A tyrosine side chain, able both to stack and to hydrogen-bond, stands out from a strand of the target, a Rieske (2Fe-2S) protein from Calditrichota. The binder is a nanobody, numbered sequentially rather than by an antibody scheme. All structures and binding outcomes here are computed, and none has been measured.

Target: MSAGWIKAAPARKVKERFGLGIKLNGLSIALFRHGGKVYALKNRCSHQGAPIHDGYVKEGYAVCPHHQWQFRLSDGAFINNEHIKLPTYPVREEDGIIYILLDNNRNEE

Starting binder: QVQLVESGGGLVQAGGSLRLSCAASGFTTSIDVMAWYRQAPGKEREWVAAIADDDGATKYADSVKGRFTISRDNAKNTVYLQMNSLKPEDTAVYYCYVDARDNYWGQGTQVTVSA

In the starting model, binder V33 and D99 meet that tyrosine, Y56, while CDR2 covers target F18. Binder D32 and D54 form salt bridges with target R17, and framework residues Y37 and W47 rest against target P65.

## Candidate 1

Carrying A52D+D99Y, the binder is predicted to bind far worse than the starting design. No reliable pose emerges. Binder D99 hydrogen-bonds to target Y56 and pairs with K58, while A52 touches target R17 and F18. Losing that salt bridge or putting charge beside F18 could each be responsible.

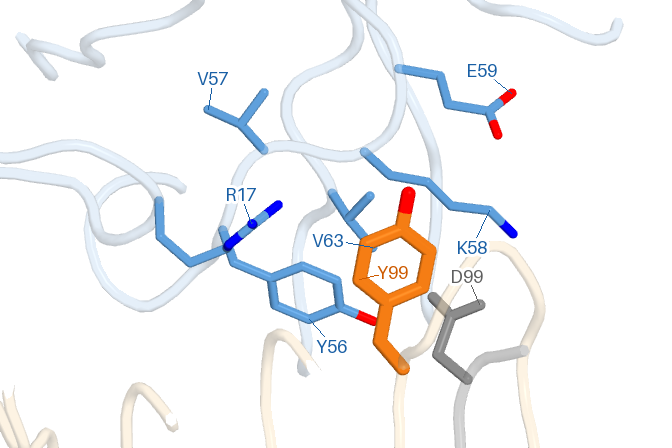
D99Y near target Y56 and K58, with the old side chain gray, the new one orange and target residues blue. Each close-up shows one of several predicted models, with close polar atoms joined by dashes; the discussion ignores those that don't recur across predictions.

## Candidate 2

As a result of V33A+N103D, much of the predicted affinity is lost. The model cannot place this binder confidently. Alanine offers target Y56 less surface than V33 in CDR1 does, and CDR3 gains a charge where N103 grazes target Q68. The two effects cannot be separated.

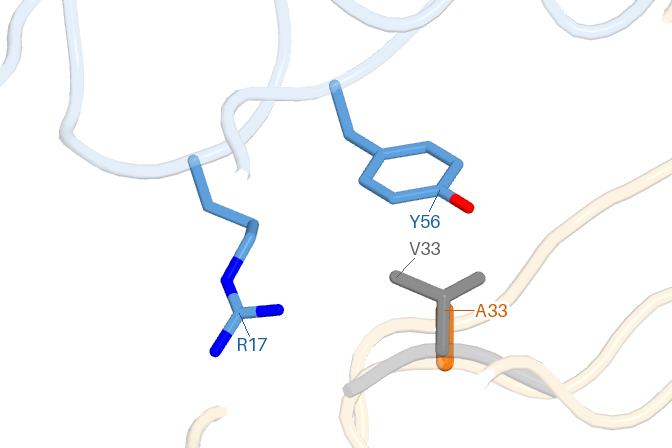
V33A beside target R17 and Y56.

## Candidate 3

The D53S+N103Q variant is expected to bind better and becomes the working design. The longer glutamine settles against target Q68, and the backbone of binder R101 gains a hydrogen bond to target K58. Position 53 in CDR2 has no lasting contact either way, though removing its charge may matter.

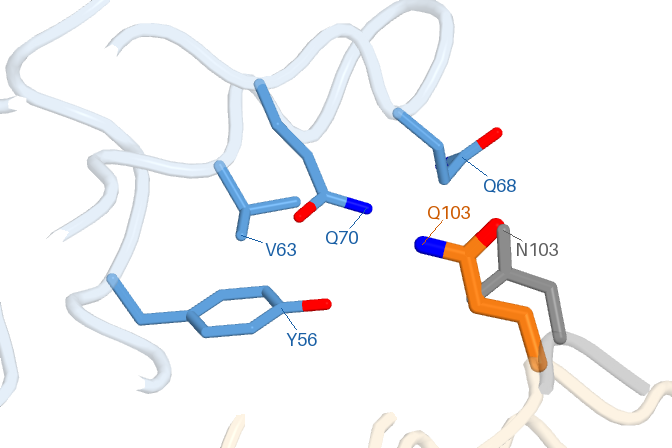
N103Q near target Q68 and Q70.

## Candidate 4

With A50Y+A52L+A57G, the binder is predicted to beat the working design, and all three CDR2 replacements carry forward. Where A50 touches only target F18, tyrosine reaches Y56 and P65 and hydrogen-bonds to the target backbone at D54 and G55. L52 keeps target R17 and F18 and adds Y56, while G57 largely withdraws from F18.

Binder W47 gains target H66, although binder V33 loses R17, and Y97 and D99 give up some contact with Y56. The larger side chains plausibly fill space that the alanines leave empty.

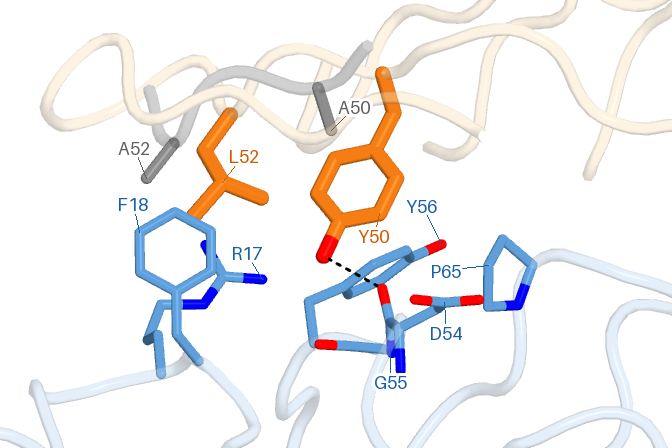
A50Y and A52L among target F18, G55, Y56 and P65.

## Candidate 5

D55T+T58S brings a gain in computed affinity and gives the new working design. Both sit in CDR2: position 55 stays clear of the target, and 58 only brushes target F18, before and after. The contacts do not explain the gain.

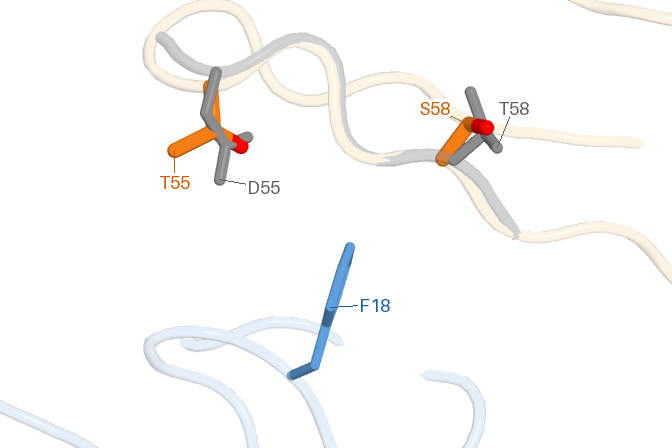
T58S and D55T with target F18.

## Candidate 6

The G57E+S58T variant binds worse than the working design in the prediction. Glutamate leans on target F18, while binder Y50 loses its hold on that ring. Position 58 remains marginal. The new side chain may displace a more useful contact.

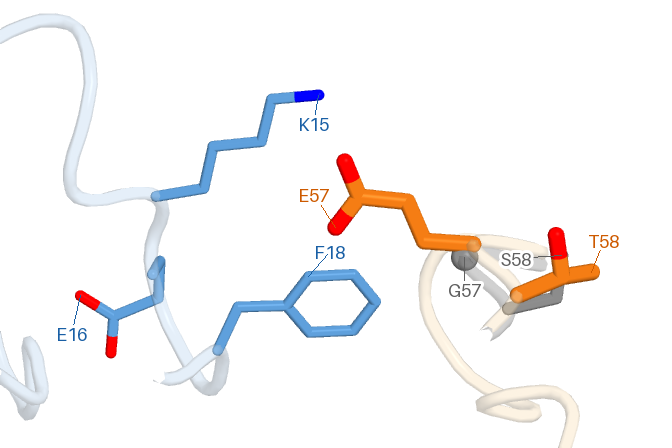
G57E and S58T near target E16 and F18.

## Candidate 7

Carrying D32I+V33P+Y97A, the binder is expected to bind far worse. Without a dependable pose, only the old contacts offer clues. Isoleucine cannot keep the salt bridge to target R17, proline may distort CDR1 beside target Y56, and alanine removes the CDR3 ring lying on target Q68.

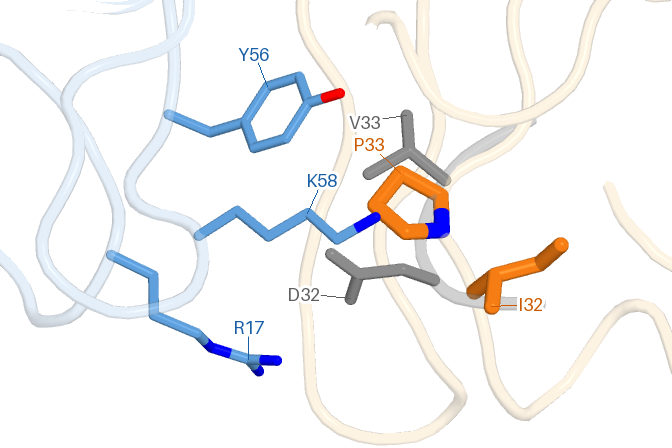
V33P and D32I near target R17, Y56 and K58.

## Candidate 8

As a result of S58G+Y97S+R101Y, predicted affinity falls. Serine loses the contact Y97 makes with target Q68, and position 58 still just skims target F18. The backbone hydrogen bond to target K58 shifts from binder A100 to Y101. Uncovering Q68 is a plausible cost, though it is not tested alone.

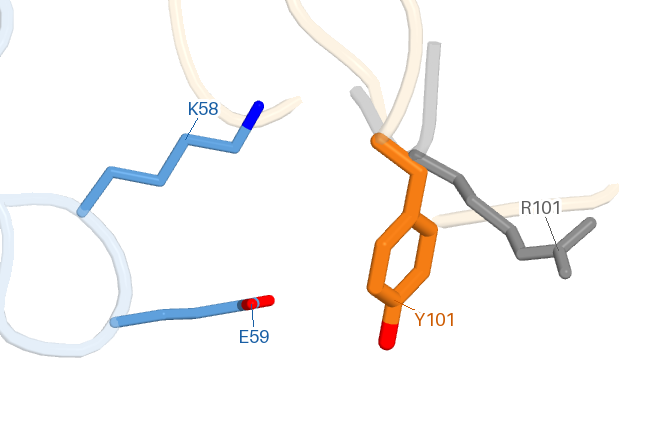
R101Y beside target K58 and E59.

## Candidate 9

The V33Y+S58H+K59E variant is modelled as binding far worse, with no trustworthy pose. In the working design, K59 of CDR2 lies against target F18 and D54 and hydrogen-bonds to the target backbone at G19 and H53. Glutamate cannot donate those bonds and may repel target D54. The added rings at 33 and 58 could also crowd the interface.

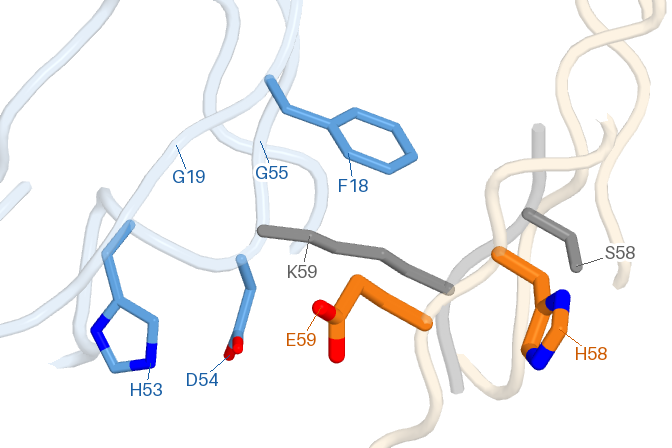
K59E and S58H near target F18, G19, H53 and D54.

## Candidate 10

With Y50A+L52I, the binder is predicted to bind far worse. Alanine gives up the tyrosine's backbone hydrogen bonds and broad packing, scarcely reaching target F18. Isoleucine keeps target R17 and F18 but loses Y56.

Elsewhere, binder D54 loses its salt bridge to target R17 and the framework loosens, despite some added CDR3 contacts. This supports a joint role for Y50 and L52 without isolating either.

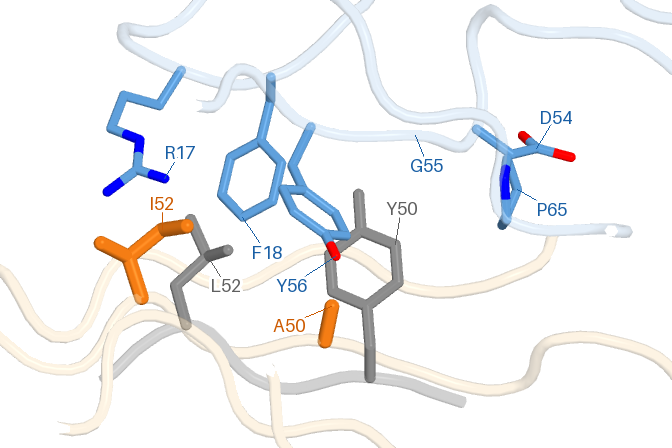
Y50A and L52I among target F18, G55, Y56 and P65.

## Candidate 11

G57T+Y97V causes a large loss of computed affinity. Threonine touches target F18 and binder Y50 lets go of it, echoing candidate 6. Valine fails to keep the contact with target Q68, echoing candidate 8. Either change could contribute.

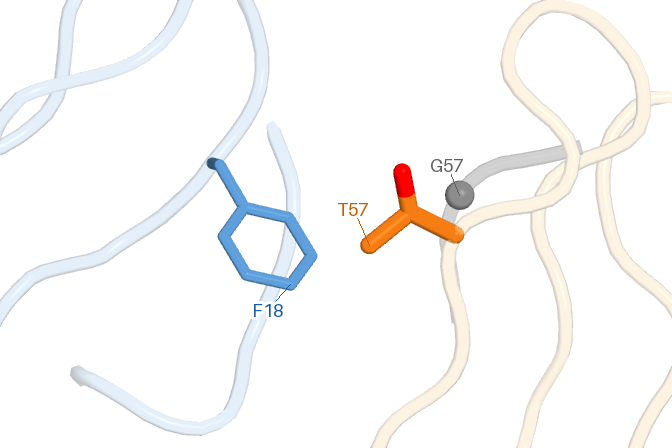
G57T beside target F18.

## Candidate 12

The V33L+K59W variant is expected to bind far worse. Leucine still meets target Y56. Tryptophan keeps target F18 but loses the lysine's contact with target D54 and its backbone hydrogen bonds to G19 and H53. Binder Y37, W47 and Y50 also shed contacts, while Y97 and Q103 gain some. Bulk seems a poor substitute for the lysine's polar tip.

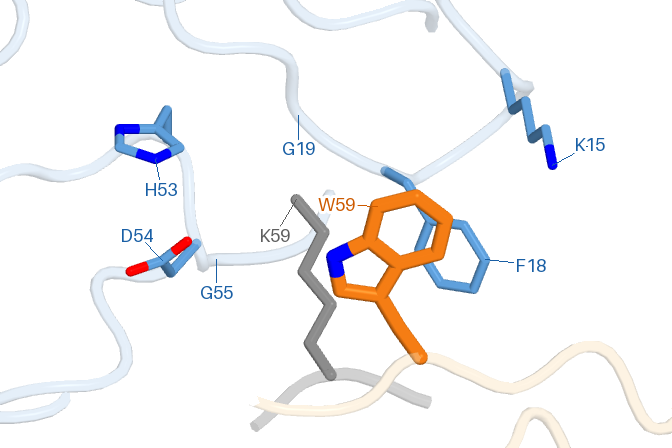
K59W near target F18, G19, H53 and D54.

## Candidate 13

Carrying D32F+A100Q, the binder is predicted to bind worse. Phenylalanine spreads across target R17, Y56, V57 and K58 but gives up the salt bridge to R17. Position 100 in CDR3 keeps its backbone hydrogen bond to target K58. Wider packing apparently does not make up for the charge pair.

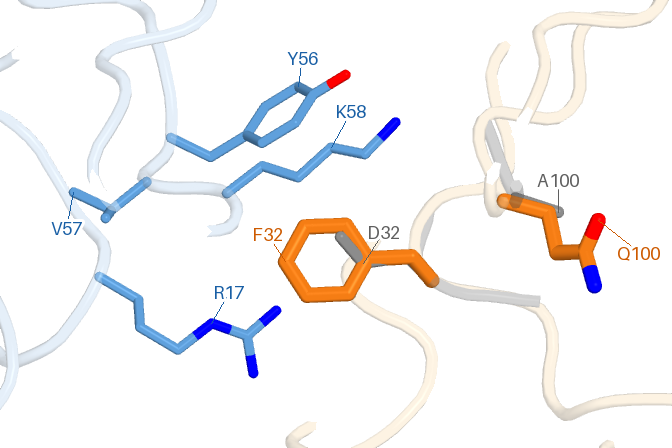
D32F and A100Q near target R17, Y56 and K58.

## Candidate 14

As a result of D32W+V33D, modelled affinity drops. Tryptophan finds no stable partner. D33 takes over the salt bridge to target R17 but abandons the valine's packing on Y56, and binder Y50 loses target F18. Moving the acid along the loop seems to cost useful nonpolar contact.

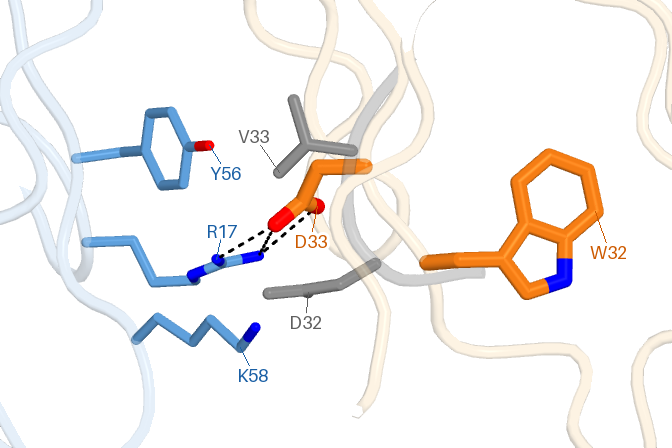
V33D and D32W near target R17 and Y56.

## Candidate 15

The L52Y+K59L variant binds far worse in the prediction. Its pose is unresolved. Tyrosine may be too large for the leucine's space among target R17, F18 and Y56, and leucine at 59 cannot make the lysine's hydrogen bonds.

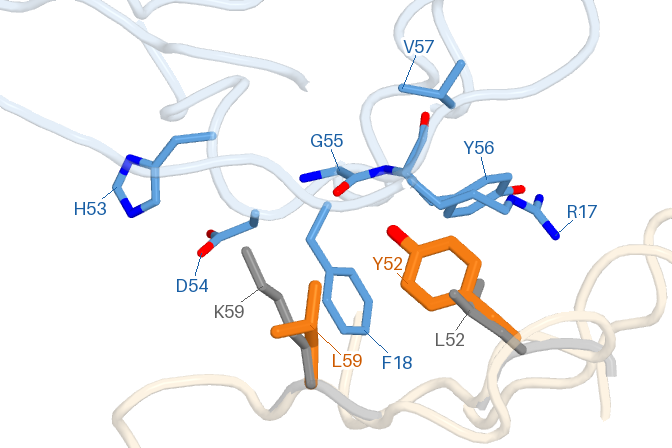
K59L and L52Y laid onto the earlier design's pose, near target R17, F18, H53 and Y56.

## Candidate 16

With D32E+Y50T+D54G, the binder is expected to bind far worse. Both binder acids lose their salt bridges to target R17, even though glutamate preserves the charge at 32. Threonine keeps only target F18 from the tyrosine's contacts. Any of these losses could matter.

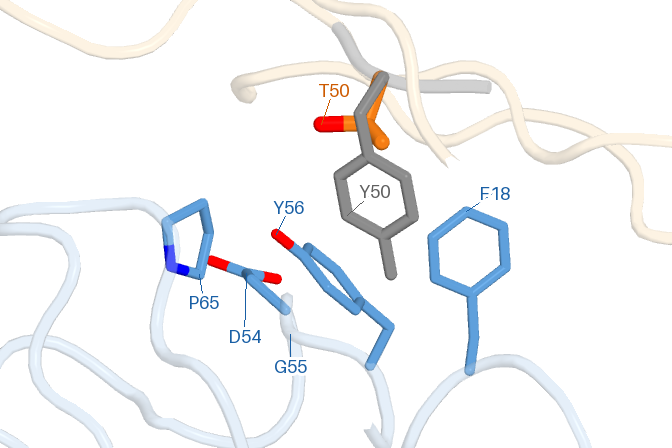
Y50T near target F18, G55, Y56 and P65.

## What the target wants

The best design is candidate 5, carrying A50Y+A52L+D53S+D55T+A57G+T58S+N103Q. Its interface is modelled confidently, and it is predicted to bind far better than the start.

Final binder: QVQLVESGGGLVQAGGSLRLSCAASGFTTSIDVMAWYRQAPGKEREWVAYILSDTGGSKYADSVKGRFTISRDNAKNTVYLQMNSLKPEDTAVYYCYVDARDQYWGQGTQVTVSA

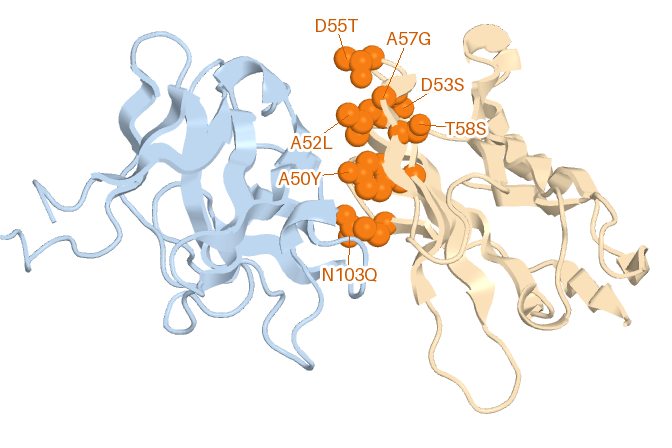
The final complex, with the target pale blue, the binder pale orange and side chains that differ from the start as orange spheres.

Because replacements come in groups, individual roles remain inferences. At the center, the predictions favor binder Y50, whose ring packs among target F18, Y56 and P65 and which hydrogen-bonds to the target backbone. Medium-sized nonpolar side chains, L52 and V33, complete the cover of target Y56. Binder K59 supplies a long, positive hydrogen-bond donor for the backbone at target G19 and H53.

Around this core, the predictions favor aspartates at binder 32 and 54 for target R17, and at 99 for target K58 and Y56. Aromatic binder residues Y37, W47, Y97 and W105 cover the patch formed by target P65, H66 and Q68.

The predictions argue against shrinking binder Y50 or Y97, replacing K59, trading the aspartates for bulky rings, or adding a sizeable side chain at 57 beside target F18.